# Nanobody replacements against a BolA family regulator

The target is a BolA family transcriptional regulator from a Rhodobiaceae bacterium.

Target sequence: MTQVCQIIEQKLRDTYTPQYLHISDESHLHAGHSGARPEGETHFRVHMVAALFDAMNRIDRQRHVLDCLADELQGPVHALALKLQSPKEAEKT

Starting nanobody, numbered sequentially along the chain: QVQLQESGGGLVQPGGSLRLSCAASGSISDFYSLGWYRQPPGKQREWVATIDSGGRPYYADSVKGRFAISRDNAKNTVYLQMNDLKPEDTAVYYCNAQGSRRGSWGQGTQVTVSS

A model of the two together, with the target as the first chain:
């Protein structure tokens, strides 16, 4: 696990206490494109299930996570792909 | 960016009660998420409770039935009533507000539950 990924995971677990959290570094899929770096850790996919999201519509969930990870987005992280579900929504799939 | 100030923490015996307050420097009616989090000693910060703009409360399973979150928009204050406190509730408690701009955290207030 890399330092940027560890920071993201820690912040998400601290803020959301998720029932499910999966983070993948997808930087290799963007190699040679604008925003990619040789070190990787520029493009992440996050799938998170958290009870807190019952309190939010989908737009507010995304805004909350972007606010949580604002420092990383201003730094090494170029893109986040987010799948953010409540436990009830996760049970339907 | 709004500033948040927690108060009301302290030392309490198991089974006791405390009420935490979080005073905001501006209107809280503009935030879609107002909440309480806690960081137990040596552990990661964890979510405790949230109240939405319509006043609907949400709770983590570990505190449901014992804690009650509320808001007073006229006083720009969020409250956390904590009842039936247990040693496991010992933590620094933080207030968080999220809106259309970057979110805000308070500096925290210590709650210690010990005999």
């Amino acid at each position: 696990m890399t330092q940027v990924c560890q920071i993201i995971e820690q912040k998400l677990r601290d803020t959301y206490t998720p029932q499910y959290l999966h983070i993948s570094d997808e930087s290799h899929l963007h190699a040679g494109h604008s925003g990619a770096r040789p070190e990787g850790e520029t493009h992440f996919r996050v799938h998170m299930v958290a009870a807190l999201f019952d309190a939010m519509n989908r737009i507010d969930r995304q805004r909350h996570v972007l606010d949580c990870l604002a420092d990383e987005l201003q730094g090494p992280v170029h893109a986040l792909a987010l799948k953010l579900q409540s436990p009830k929504e996760a049970e339907k799939t | 960016q709004v500033q948040l100030q927690e108060s009301g923490g302290g030392l309490v015996q198991p089974g006791g009660s405390l009420r935490l307050s979080c005073a905001a420097s501006g209107s809280i009616s503009d935030f879609y998420s107002l909440g309480w989090y806690r960081q137990p000693p040596g552990k990661q910060r964890e979510w405790v409770a949230t109240i939405d703009s319509g006043g609907r409360p949400y709770y983590a399973d570990s505190v449901k039935g014992r804690f009650a979150i509320s808001r007073d928009n006229a006083k720009n204050t969020v409250y956390l009533q904590m009842n039936d406190l247990k040693p496991e509730d010992t933590a620094v408690y933080y207030c968080n507000a999220q809106g259309s701009r970057r979110g805000s955290w308070g500096q925290g207030t210590q709650v210690t539950v010990s005999s």

Every structure and outcome here is computed by a predictive model, not measured in an assay.

## The binder's three CDR loops

What does Y58V/S100R, in CDR2 and CDR3, do to the starting nanobody?

Result: The mutant is a poorer predicted binder, so the starting nanobody remains the working design. It trades an aromatic ring for a small branched side chain and adds a positive charge. Neither molecule is placed reliably on the target, so contacts cannot explain the difference.

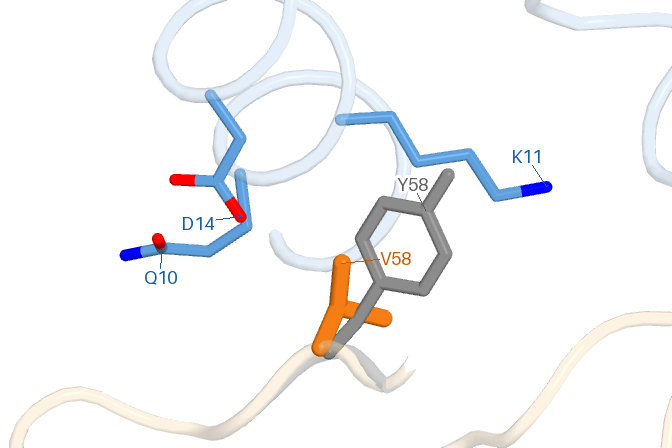
Y58V near target Gln10, Lys11 and Asp14, with the old binder laid onto the new pose (old side chain gray, new orange, target residues blue). In every panel, a dashed line is a polar contact in that particular model; only those that persist from model to model count as bonds in the text.

How does S33L/Y58V/Q98H, with one replacement in each CDR, fare?

Result: It scores below the working design. Leucine makes position 33 hydrophobic and histidine brings a polar ring to position 98, but the binding mode stays uncertain and no single replacement can be blamed.

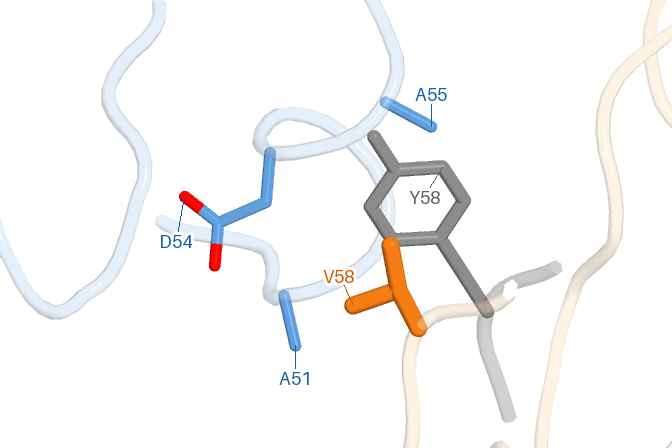
Y58V with target Ala51, Asp54 and Ala55.

What follows from Y32M/R102K/G103P, in CDR1 and CDR3?

Result: The set is predicted to be tolerated, without a gain, and is not kept. Methionine replaces a ring with a flexible chain, lysine preserves the charge, and proline restricts the backbone. No dependable pose emerges.

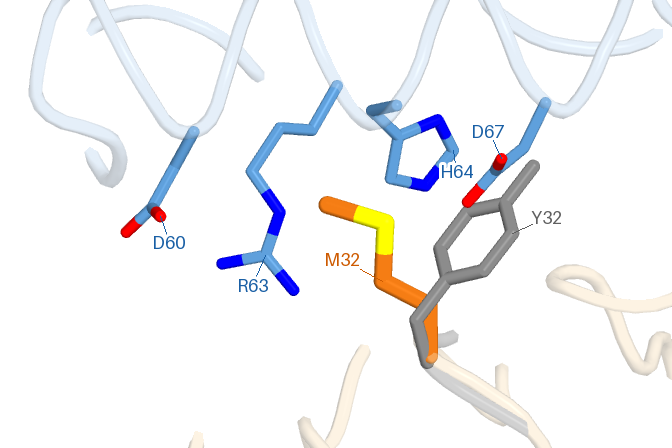
Y32M with target Asp60, Arg63, His64 and Asp67.

What is the effect of adding three charges through Y32R/G54D/Q98R?

Result: They are expected to reduce affinity. CDR1 and CDR3 each gain an arginine, while CDR2 exchanges a flexible glycine for an acid. The modelled complex is too uncertain to show whether any of these charges finds a partner.

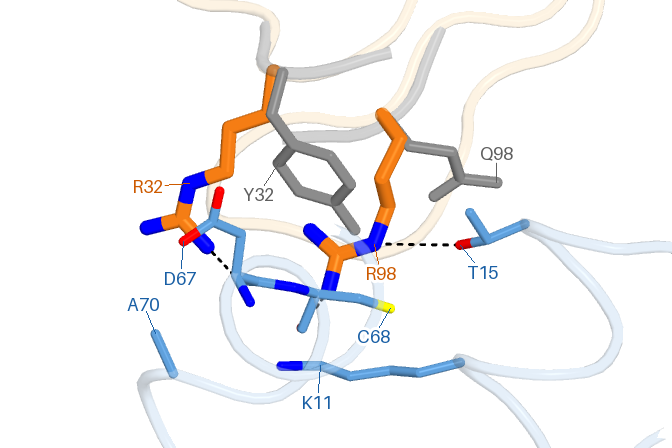
Y32R and Q98R with target Lys11, Thr15, Asp67 and Cys68.

How does S33W/T50S/Y58R, in CDR1 and CDR2, compare with the working design?

Result: This combination is predicted to impair binding. Position 33 becomes much bulkier, position 50 loses a methyl group and position 58 turns positive. With no trustworthy placement, the cause remains open.

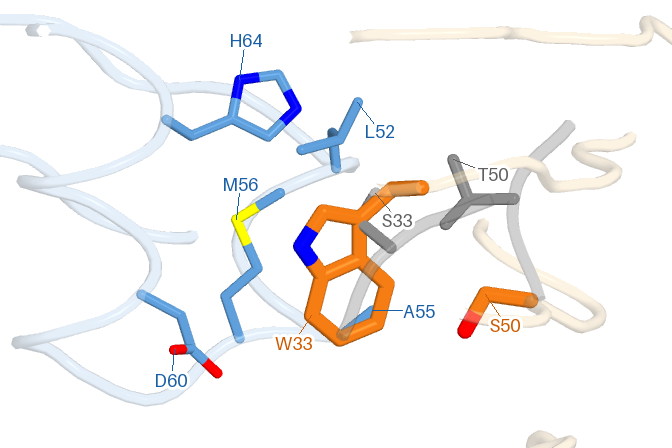
S33W and T50S with target Leu52, Ala55, Met56 and His64.

What happens when the same two loops receive Y32D/S33N/D52K?

Result: The mutant scores about level with the working design and is set aside. CDR1 gains an acid and an amide, and the charge at binder position 52 is reversed, yet the nanobody still has no well-defined position on the target.

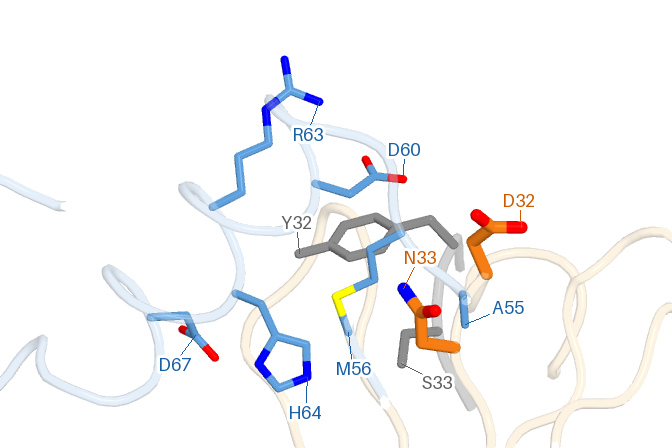
Y32D and S33N with target Asp60, Arg63, His64 and Asp67.

What does pairing two earlier replacements as S33L/S100R do?

Result: Predicted binding is essentially unchanged, and the working design stays. Each replacement appeared before in a poorer mutant containing Y58V. That could implicate valine in those settings, but no mutant tests it alone, and again there are no reliable contacts to consult.

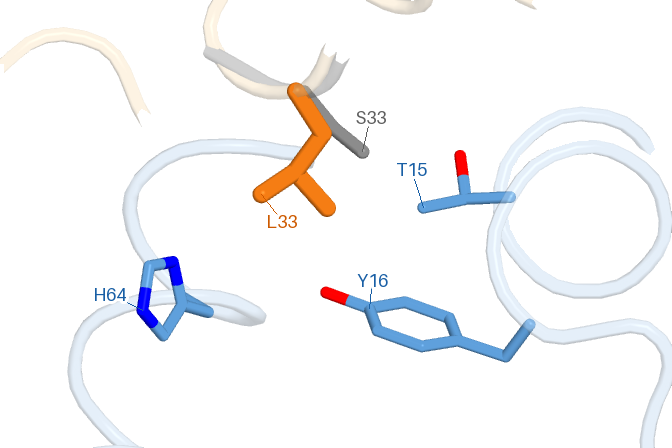
S33L with target Thr15, Tyr16 and His64.

## Binder position 32 and the neighbouring loops

Does Y32R/R102G, which adds an arginine to CDR1 and takes one from CDR3, alter predicted binding?

Result: The pair is predicted to be tolerated but brings no advantage, so it is dropped. Net charge is conserved and CDR3 gains backbone freedom, while the docking remains unresolved.

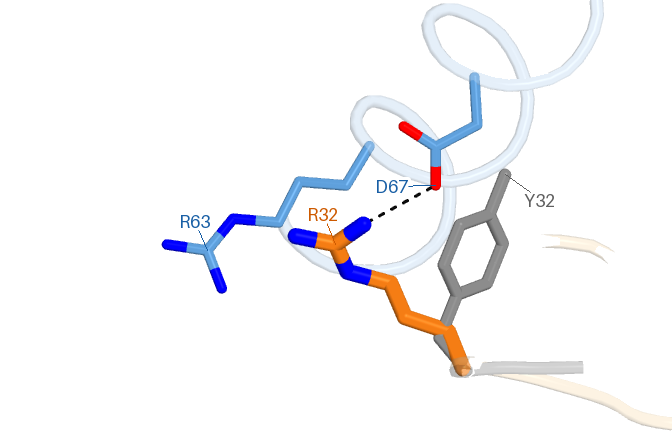
Y32R with target Arg63 and Asp67.

What if that arginine comes with a CDR2 replacement instead, as Y32R/G54S?

Result: Expected affinity stays about the same, and neither replacement is carried forward. Serine adds a small polar side chain where there was none, and the model still cannot settle on a binding mode.

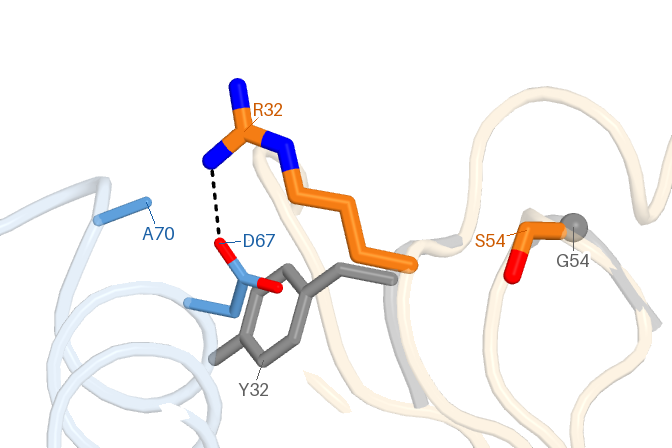
Y32R and G54S with target Asp67 and Ala70.

How does the conservative pair Y32F/T50S fare?

Result: It is predicted to be damaging. Only a hydroxyl at position 32 and a methyl at position 50 are removed. Either group may matter, but the two changes are not separated and there is no credible pose to interpret.

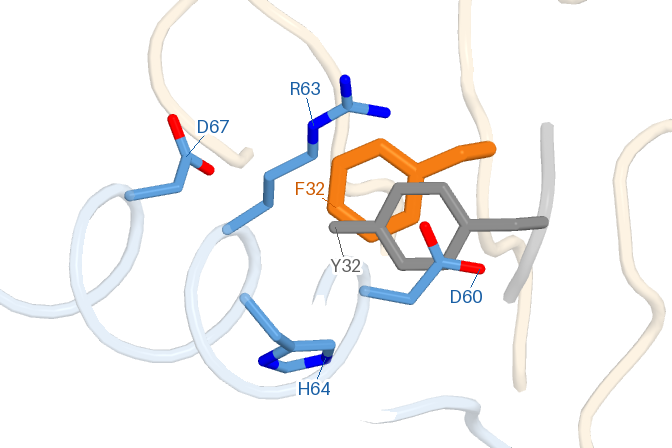
Y32F with target Asp60, Arg63, His64 and Asp67.

What comes of Y32R/Q98F, which puts a charge in CDR1 and an aromatic ring in CDR3?

Result: The mutant scores on a par with the working design and is not adopted. It does, however, have a defined pose. Binder Arg32 forms a salt bridge with target Asp67, and binder Phe98 lies against target Thr15, His64, Asp67 and Cys68. A ring at position 98 plausibly suits this helical surface, although the contacts do not explain why no gain follows.

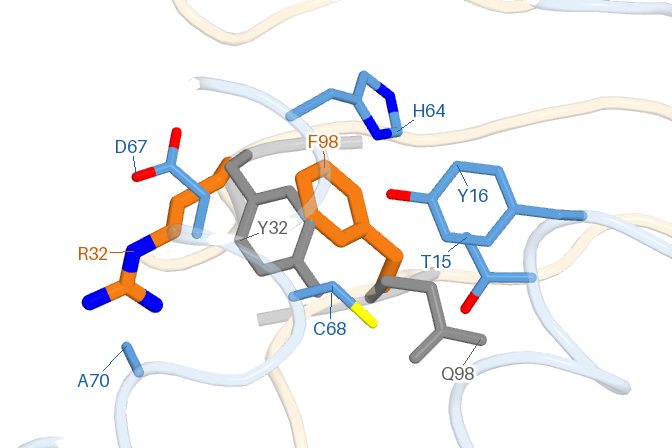
Y32R and Q98F with target Thr15, His64, Asp67 and Cys68.

## Binder positions 34, 58 and 98

What does L34W/Y58V/Q98H, spread over all three CDRs, do?

Result: This mutant is a better predicted binder and becomes the working design. Where the starting nanobody had no reliable placement, binder His98 now rests against target His64 and hydrogen-bonds to both His64 and Asp67. Histidine offers a flat ring with nitrogens that can donate or accept hydrogen bonds, a likely fit for this polar patch. Binder Val58 sits against target Asp54 and Ala55.

Binder Trp34 makes no lasting contact with the target, so any contribution is probably indirect, perhaps through supporting the loops. The poorer S33L/Y58V/Q98H mutant also contained Val58 and His98, so their value seems to depend on context: Trp34 may help, Leu33 may hurt, or both.

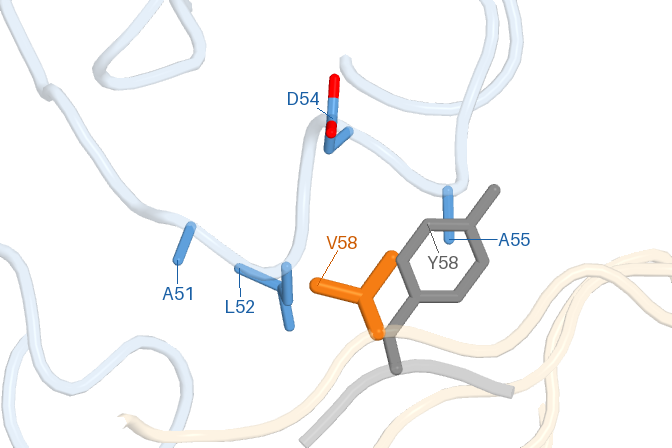
Y58V with target Ala51, Leu52, Asp54 and Ala55.

## CDR3 and CDR1 around target Asp67

How does the new working design respond to S100R/R102G/G103S in CDR3?

Result: The set is predicted to improve binding greatly, and all three replacements are carried forward. Binder Arg102 previously leaned on target Asp67, whereas Gly102 forms a hydrogen bond with it from backbone to backbone. Removing the long side chain may let the loop approach the helix more closely. Binder Arg100 only grazes target Asp67 and Ala70, and Ser103 brushes target Thr15; neither position had a steady contact before.

The pose also shifts. Binder Tyr32 moves its packing from target Asp60 to Asp67, while framework Tyr37 gains a hydrogen bond to the backbone of target Thr15 and a contact with Thr17. Hydrogen bonds from binder Gln44 to target Asp14 and from binder Arg56 to the backbone of target Asp54 disappear. The gain may reflect this whole rearrangement, since earlier mutants containing S100R or R102G brought no improvement.

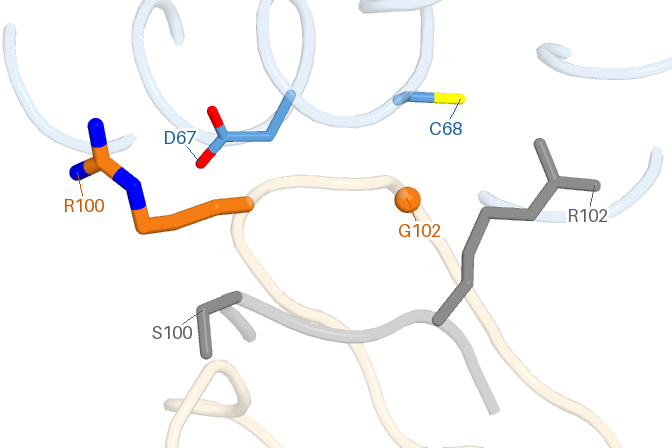
R102G and S100R with target Asp67 and Cys68.

What is the effect of Y32R/R100S/S103G, which changes CDR1 and restores two original CDR3 residues?

Result: It is expected to reduce affinity sharply, so the working design stands. Binder Tyr32 had lain against target Arg63 and Asp67 and hydrogen-bonded to Asp67; the mutant can no longer be placed with confidence, even though it keeps Gly102. Arginine can pair with Asp67, as in Y32R/Q98F, but it lacks the aromatic ring and could be repelled by Arg63 in this pose. Losing tyrosine is thus a plausible cause, though Arg100 and Ser103 may shape CDR3 more than their light contacts suggest.

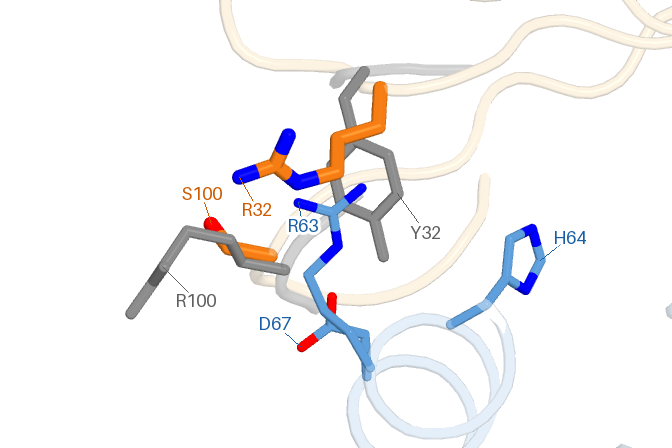
Y32R and R100S, laid onto the earlier design's pose, with target Arg63, His64 and Asp67.

## CDR2 around target Ala55

What happens with D52T/P57E, which removes one acid from CDR2 and adds another?

Result: The pair is predicted to be advantageous and joins the working design. Binder Asp52 had no persistent contact, and Thr52 only just reaches target Ala55. Position 57 has no steady partner as either proline or glutamate.

Most contact changes lie elsewhere. Binder Arg56, Val58 and His98 gain packing against target Ala55, Leu52 and Asp67, respectively, while binder Tyr37 and Trp105 lose theirs against target Thr17 and Asp14. A neutral threonine may suit the nonpolar Ala55 better than an acid does, or removing proline may let the loop settle differently. This mutant cannot distinguish the two.

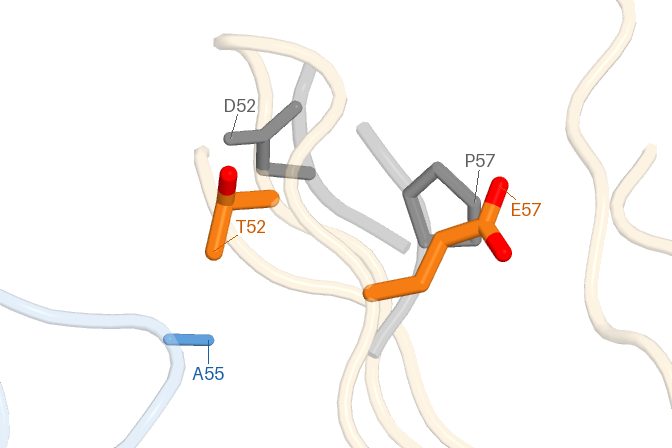
D52T and P57E with target Ala55.

How does T52W/V58L/R100E, with larger CDR2 side chains and a reversed CDR3 charge, compare?

Result: It scores far below the working design and is discarded. Binder Trp52 reaches target Met56, while Leu58 keeps the contact with target Ala55 but loses the one valine made with target Leu52. Binder Glu100 skims target Asp67 and Ala70 just as arginine did. Elsewhere, binder Arg56 gains a hydrogen bond to the backbone of target Ala55, and Trp105 again meets target Asp14.

New contacts therefore do not guarantee stronger predicted binding. The extra bulk may spoil the fit of CDR2, and glutamate near Asp67 may be repelled, but neither effect is isolated.

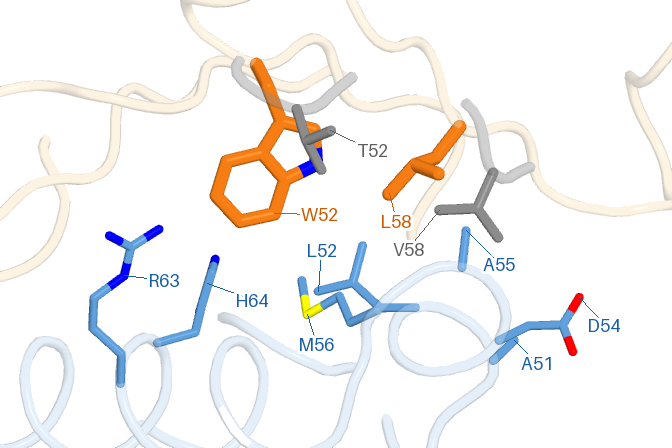
V58L and T52W with target Ala51, Leu52, Ala55 and Met56.

## The whole interface

The best design carries L34W/D52T/P57E/Y58V/Q98H/S100R/R102G/G103S. It is a far better predicted binder than the starting nanobody, and its interface is modelled with confidence.

Final sequence: QVQLQESGGGLVQPGGSLRLSCAASGSISDFYSWGWYRQPPGKQREWVATITSGGREVYADSVKGRFAISRDNAKNTVYLQMNDLKPEDTAVYYCNAHGRRGSSWGQGTQVTVSS

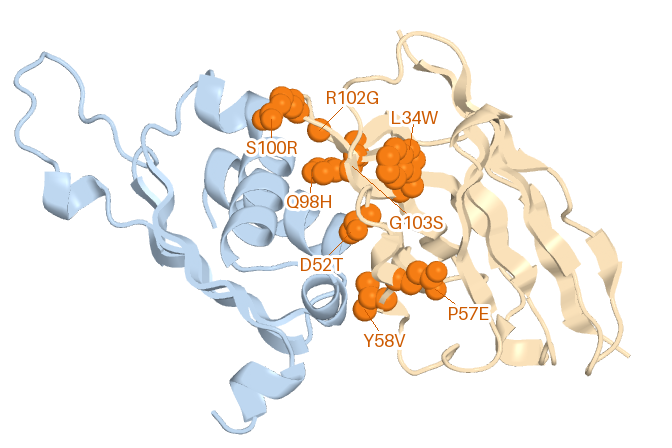
The final complex, with the target pale blue, the binder pale orange and the side chains that differ from the start as orange spheres.

The predictions favor a binder that grips the helical surface from target Arg63 to Cys68 through three positions. At binder position 98 they favor a ring that can hydrogen-bond: histidine bonds to the side chain and backbone of target His64 and nestles against His64, Asp67 and Cys68. At position 32, tyrosine supplies both an aromatic surface and a hydrogen bond to target Asp67. At position 102, glycine appears to leave room for a backbone bond to that same residue.

Against the nonpolar patch of target Ala51, Leu52 and Ala55, the favored design has a compact valine at binder position 58 and a small neutral threonine at 52, with Arg56 adding packing. The binder's framework also takes part: Trp47 covers target Ala51 and Leu52 and makes a backbone hydrogen bond to Thr17, while Tyr37 bonds to the backbone of target Thr15. Binder Trp34, Glu57, Arg100 and Ser103 touch little or nothing, but belong to the favored combinations.

The predictions argue against replacing binder Tyr32 while reverting CDR3, and against enlarging positions 52 and 58 while placing an acid near target Asp67. Because every mutant combines replacements, these preferences are firmer for the sets than for any single residue.